A methionine on a helix of the target, a cyclic nucleotide-binding domain-containing protein from Actinomycetota, sits among the aromatic side chains of a 78-residue minibinder.

Target sequence: MRVEEEAARRTLDDVVAARKLVAALRTQRPPVEHRHSRTLPRATGATQHELSRIGLFATLAGETLHKLAQNMRREEIPAGASVVNEGEDGDRFYVVLSGMLTVSQASRGPQGVLRPGDYFGEVALAMNMPRTASVRALTPATVASCDRKTFDELVRHLFADDA

Starting binder: SELEKFIKEIKEVAKEQGYEKEFKDFLKELKSNPAFRRAFRTFQKYYKRFVKKNNGSKEARRLGLRFTINKFMLPARV

The two are predicted to dock like this:
Amino acid sequence: MRVEEEAARRTLDDVVAARKLVAALRTQRPPVEHRHSRTLPRATGATQHELSRIGLFATLAGETLHKLAQNMRREEIPAGASVVNEGEDGDRFYVVLSGMLTVSQASRGPQGVLRPGDYFGEVALAMNMPRTASVRALTPATVASCDRKTFDELVRHLFADDA
Amino acid sequence: SELEKFIKEIKEVAKEQGYEKEFKDFLKELKSNPAFRRAFRTFQKYYKRFVKKNNGSKEARRLGLRFTINKFMLPARV
Repeated sequence: MRVEEEAARRTLDDVVAARKLVAALRTQRPPVEHRHSRTLPRATGATQHELSRIGLFATLAGETLHKLAQNMRREEIPAGASVVNEGEDGDRFYVVLSGMLTVSQASRGPQGVLRPGDYFGEVALAMNMPRTASVRALTPATVASCDRKTFDELVRHLFADDA
Repeated sequence: SELEKFIKEIKEVAKEQGYEKEFKDFLKELKSNPAFRRAFRTFQKYYKRFVKKNNGSKEARRLGLRFTINKFMLPARV
């Protein structure tokens, strides 16, 4: 009974958070969109500052975090677009930099929402298996991803019991 | 059986982590949903391979069981 009430409360909080994030994204840079698209140099990866906000990475030394950032690929994902599909072979690990995404499984439908600071794709790499769920953008989203080599070198150990 | 052993291991880790209710719900889903059961058995194959590749180590088994719990037992958010 209290668990069901707690789950319902978390779901409502998630919807409220999603609406707040979408609203913030819509208002944060109307004039900047013109400058953003034409003048700013673009790294193909993430910045150390962006990664420092990811909870999974909280214990990484600055040098390691910098190296990770240099080896990540940044992707802009349109609302509704798929990032990973259940059953496909997967070789990239992802973190969410902005926007919101939904996680779903064919057997059970929607299973959750990913927000800035969340990660996904680790099970396929850690267990060397196909994707166990589909991830689709609910809003326009930005993700950073790395390949299996970078994951194995810099990230995998964070999933061990001691980490 | 191997399946019964795997489920017993999952139960013990779930109990340690406070997911006993989720484990009961997991068993109900496993019995009533063929697609879920197939996904679980496929995951079990990869779990066994992962543990074997890591020489049966306690650390590998524990990590694989935690991923199993996360994937098949934790409540969805919408």

That methionine is M127, and it touches F43, Y47 and F50 from the binder's third helix and F67 from its fourth. Every structure here is computed, and every effect on binding is a judgment drawn from the modelled interface, not a measurement. Each change is made to the working design, the best so far.

What does N33Q+L63Q do to the starting binder?

It is predicted to bind worse. The binder's N33, in a loop, hydrogen-bonds to the backbone of target S107, while L63 in helix 4 rests against target F159. With glutamine at both positions, no reliable binding pose emerges. Either extra length at 33 or polarity at 63 could be responsible.

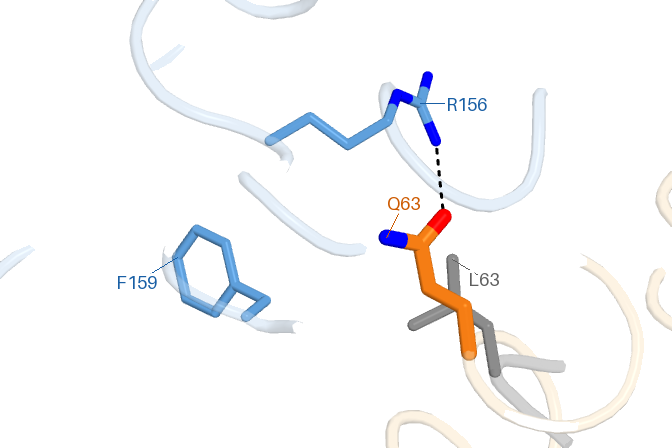
L63Q near target R156 and F159, with the old side chain gray, the new one orange and target residues blue. Dashes in these pictures mark polar contacts in a single prediction; the description keeps to bonds found in a majority of the models.

How does F50K fare in helix 3?

Predicted binding is reduced. The binder's F50 lies against target M127, and the lysine version cannot be placed with confidence. A charged side chain is probably a poor partner for the nonpolar methionine.

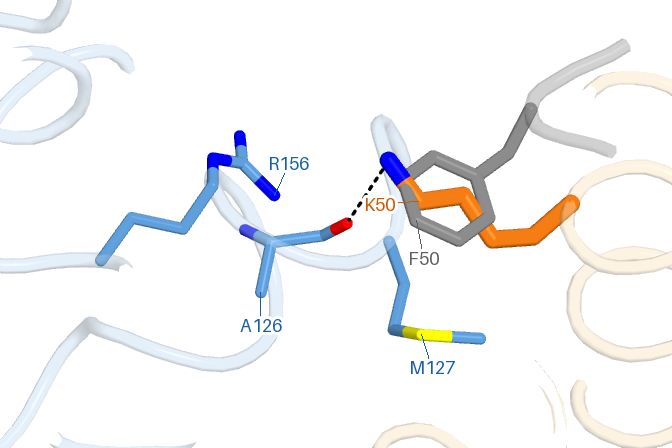
F50K beside target A126, M127 and R156.

What about Y46F, one turn away?

The change is predicted to be deleterious, so the starting binder remains the working design. Its Y46 covers M129 and P130 in a target loop, and without the hydroxyl the pose becomes uncertain. The contacts do not explain why, since phenylalanine keeps the ring.

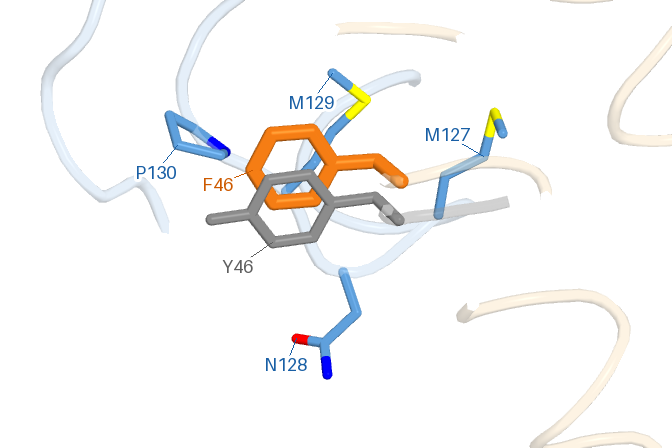
Y46F with target M127, N128, M129 and P130.

Does V78A, at the binder's C-terminus, matter?

Predicted binding is greatly improved, and V78A enters the working design. Valine only grazes target D14 and V113, whereas alanine lies lightly against target V103, F120, E122, V123 and T132. Elsewhere, binder A76 gains a backbone-to-backbone hydrogen bond with target Q111, P75 meets target V15, and the K71 backbone bonds to target Q105. The smaller side chain seems to let the whole tail settle differently.

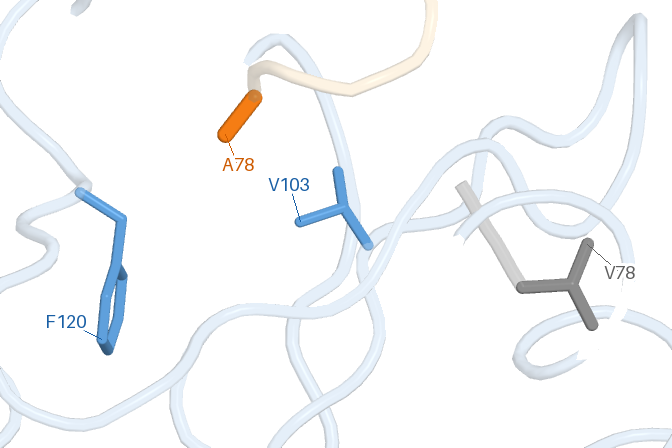
V78A near target V103 and F120, with the old binder laid onto the new pose.

What happens with E29V+Y46F?

This design is predicted to bind much worse. The binder's E29, in helix 2, leans on target R108, and Y46 on target M129 and P130, but the variant has no dependable pose. Losing an acid beside an arginine may hurt, although that cannot be separated from the effect of Y46F.

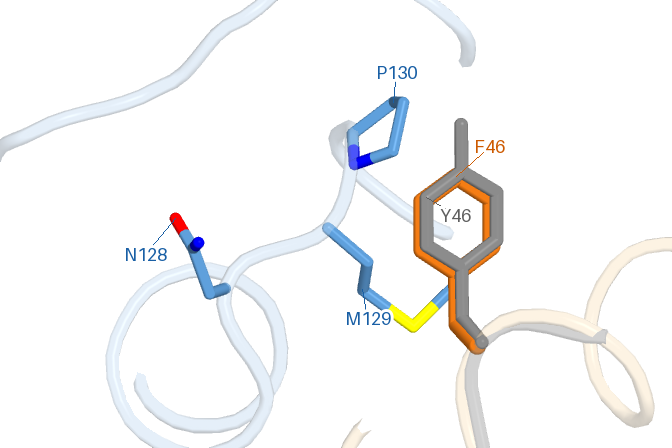
Y46F near target N128, M129 and P130, with the variant laid onto the earlier pose.

And with F36L+Y46F?

Predicted binding is essentially unchanged, and the pair is not kept. In helix 3, leucine preserves the contact of F36 with target R108, and F46 still covers target M129 and P130. Target R108 now forms a salt bridge with binder E29, in place of simple packing, and a hydrogen bond with the F72 backbone. The binder's K71 backbone loses its bonds to target Q105 and R108, so gains and losses may cancel. The Y46 hydroxyl appears dispensable in this setting.

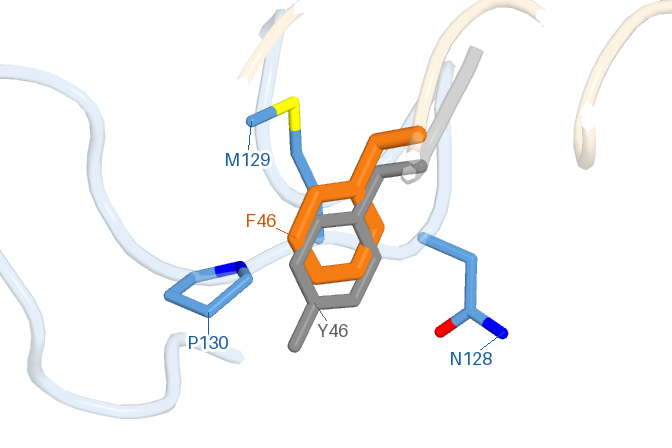
Y46F against target N128, M129 and P130.

How does the binder take Y47K+F50Y?

The pair is predicted to be strongly deleterious. Both original rings press on target M127 from helix 3, and no convincing pose remains after the swap. Adding a charge and a hydroxyl plausibly disrupts this hydrophobic cluster, though neither change is isolated here.

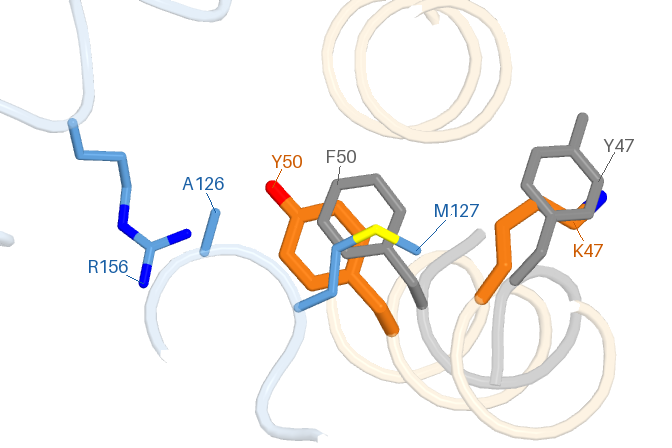
Y47K+F50Y around target A126, M127 and R156.

What is the effect of R62Y in helix 4?

Predicted binding is sharply reduced. The binder's R62 forms a salt bridge with target D161, while tyrosine finds no lasting partner. The bond from binder K71 to target Q105 also goes, as does the contact of P75 with target V15. This acidic end of the target appears to favor a positive charge opposite it.

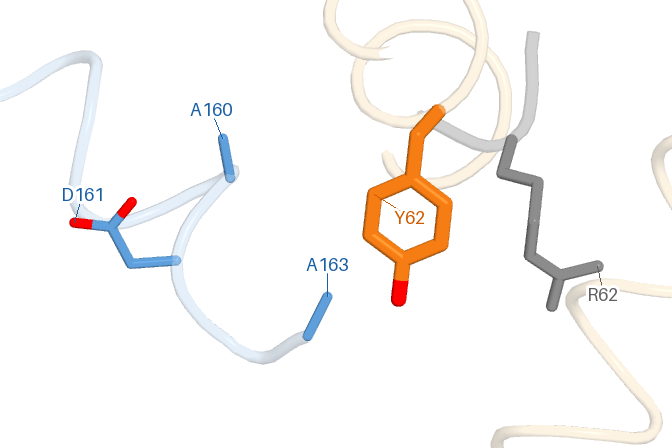
R62Y near target A160, D161 and A163.

Where does N33L+R66L lead?

It leads to a design predicted to bind far worse, with no trustworthy pose. The binder's N33 bonds to the backbone of target S107. Its R66, in helix 4, bonds to the backbone of target F159 and lies against D161 in a salt bridge. Leucine side chains can make none of these polar links, but which loss matters more is unknown.

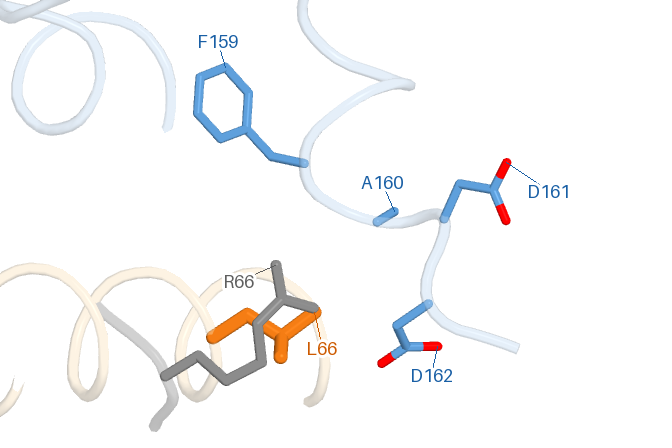
R66L alongside target F159, A160, D161 and D162.

What does Y47F do?

The design is predicted to bind worse. Phenylalanine touches target M127 just as tyrosine does, yet the backbone bond between binder A76 and target Q111 disappears. The local contacts offer no clear explanation.

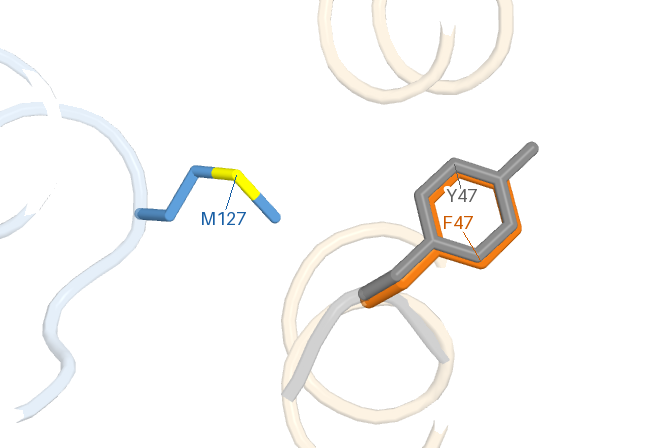
Y47F next to target M127.

How does L63W play out?

Predicted binding is greatly reduced. The binder's L63 sits against target F159, whereas tryptophan reaches target A126, M127, R156 and A160, and the pose shifts. Binder F43 leaves target V123 and T132, and Y47 leaves target M127. The bulky ring probably makes its own contacts at the cost of displacing helix 3.

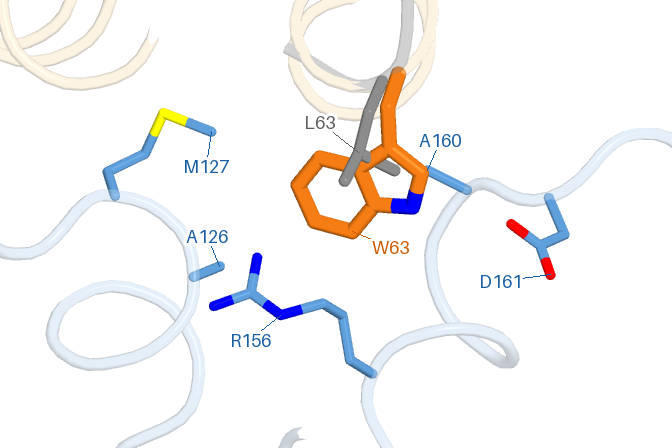
L63W among target A126, M127, R156, A160 and D161, with the old binder laid onto the new pose.

What follows from K53P?

This change is predicted to be highly deleterious. The binder's K53 merely brushes target N128, yet proline leaves the complex without a settled pose. The likely cause is distortion of helix 3, because proline lacks the amide hydrogen used in helical hydrogen bonds.

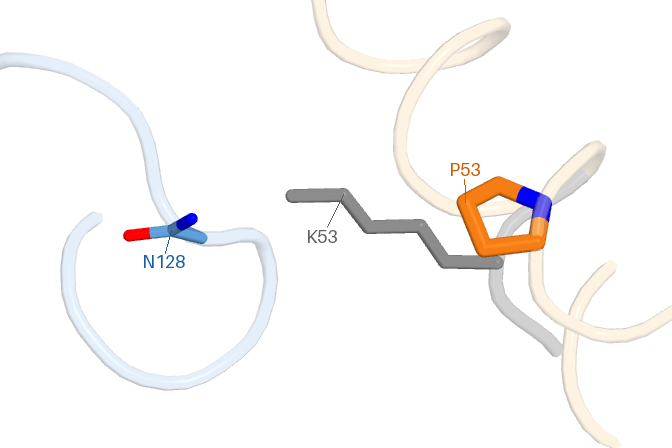
K53P near target N128, with the variant laid onto the earlier pose.

What comes of K71Q in helix 4?

It is predicted to bind better, and K71Q joins V78A in the working design. Lysine touches target T132 and bonds to its backbone, and glutamine likewise touches and hydrogen-bonds to that residue. The binder's backbone here keeps its bond to target R108 but not to Q105. Binder A76 gains packing against target Q111, while R77 loses a hydrogen bond to target Y119. An uncharged residue may sit more comfortably beside the threonine.

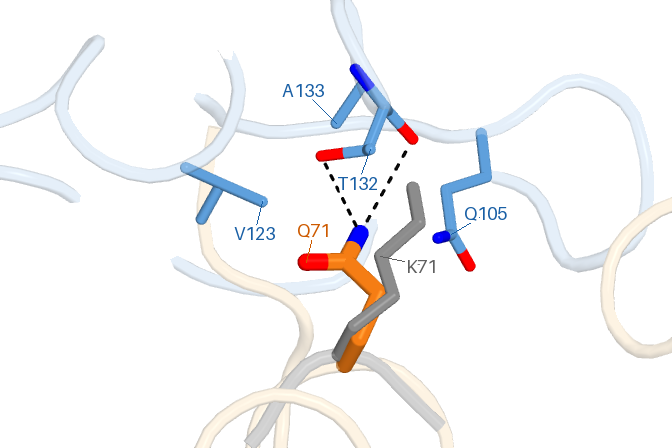
K71Q with target Q105, V123, T132 and A133.

Does E22D, in helix 2, make a difference?

Predicted binding is reduced, and the change is dropped. Neither acid holds a steady contact with the target, and the only new contact is between binder A78 and target A133. These contacts leave the result unexplained.

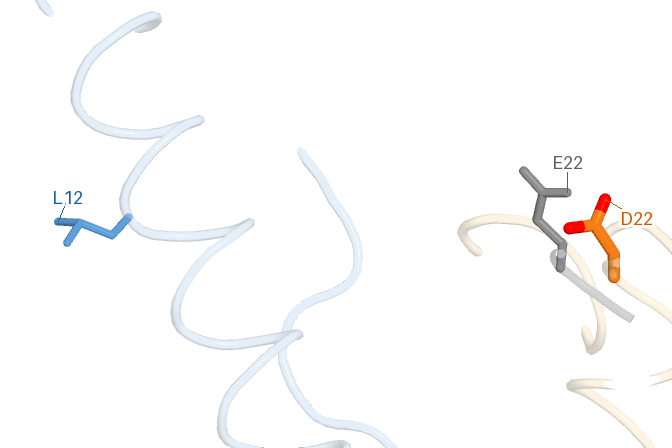
E22D shown with target L12.

What about Y46K?

The design is predicted to bind much worse. Tyrosine lies over target M129 and P130, and with lysine the binder has no well-defined placement. A flexible, charged chain is probably a poor substitute for a flat ring on this nonpolar surface, although the mixed results with Y46F suggest that a ring alone is not always enough.

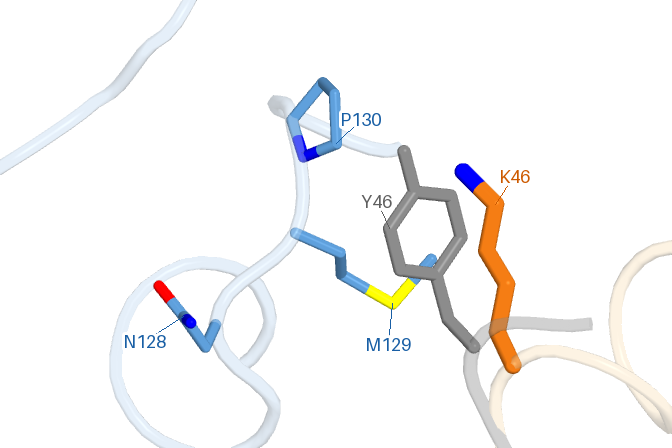
Y46K facing target N128, M129 and P130.

How does R77N fare in the tail?

It is predicted to be neutral and is not carried forward. The binder's R77 has a salt bridge with target E122, while asparagine only skims target L114 and D118. Target D161 meanwhile gains a salt bridge with binder R62 and a contact with R66, which may compensate.

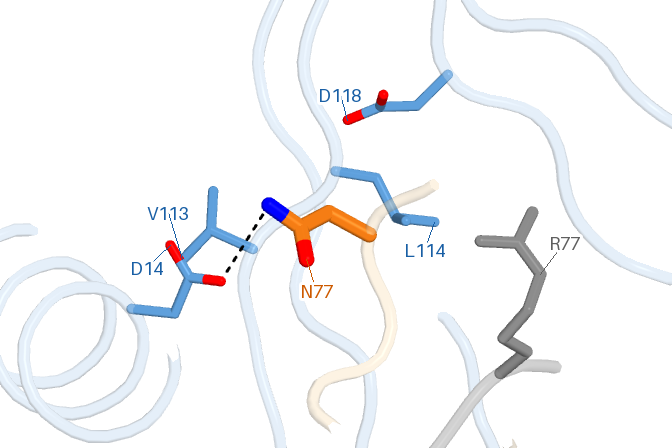
R77N near target D14, V113, L114 and D118, with the old binder laid onto the new pose.

What does R66K+Q71A bring?

The pair is predicted to be beneficial, and both changes enter the working design. At this stage the binder's R66 only brushes target F159 and D161, and lysine is similarly loose against these and A160. Alanine at 71 gives up the hydrogen bond to target T132 but nestles against both V123 and T132, and its backbone bond moves from target R108 to Q105. Binder R62 gains a salt bridge with target D162 and N70 a hydrogen bond with target E122, while A76 loses its packing against target Q111. A small nonpolar residue may let helix 4 fit more snugly, but neither change can take the credit alone.

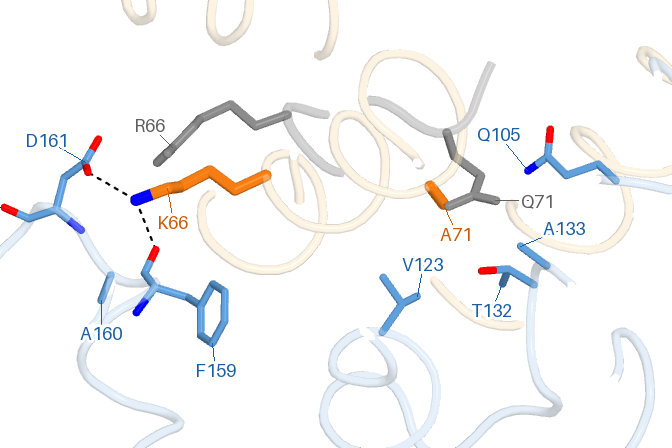
R66K+Q71A with target Q105, V123, T132, A133, F159, A160 and D161.

Which design comes out best?

The one carrying R66K+K71A+V78A relative to the start. It has a confidently modelled interface and is predicted to bind far better than the starting binder.

Its sequence: SELEKFIKEIKEVAKEQGYEKEFKDFLKELKSNPAFRRAFRTFQKYYKRFVKKNNGSKEARRLGLKFTINAFMLPARA

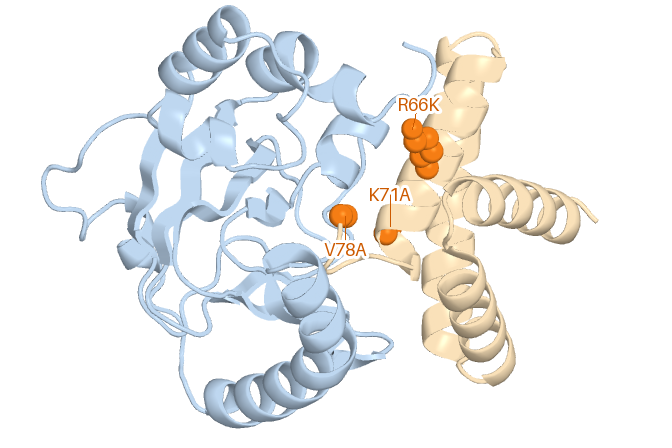
The whole final complex, with the target pale blue, the binder pale orange and the side chains that differ from the start as orange spheres.

So what does this target want from a binder?

The predictions favor an aromatic cluster around target M127, built from binder F43, Y47, F50 and F67, with Y46 over target M129 and P130. Tyrosine is the safer choice at 46 and 47, while the case for F43 and F67 rests on contacts alone. In helix 4, they favor leucine at 63 against target F159 and arginine at 62 facing target D161 and D162. The binder's E29, N33 and F36 hold target S107 and R108, and leucine is tolerated at 36 alongside Y46F.

Toward the binder's C-terminus, the predictions favor an uncharged residue at 71 and alanine at 78, with backbone hydrogen bonds to target Q105, R108 and Y119. They disfavor lysine in the aromatic cluster, tryptophan at 63, proline at 53 in helix 3, and tyrosine in place of the charge at 62.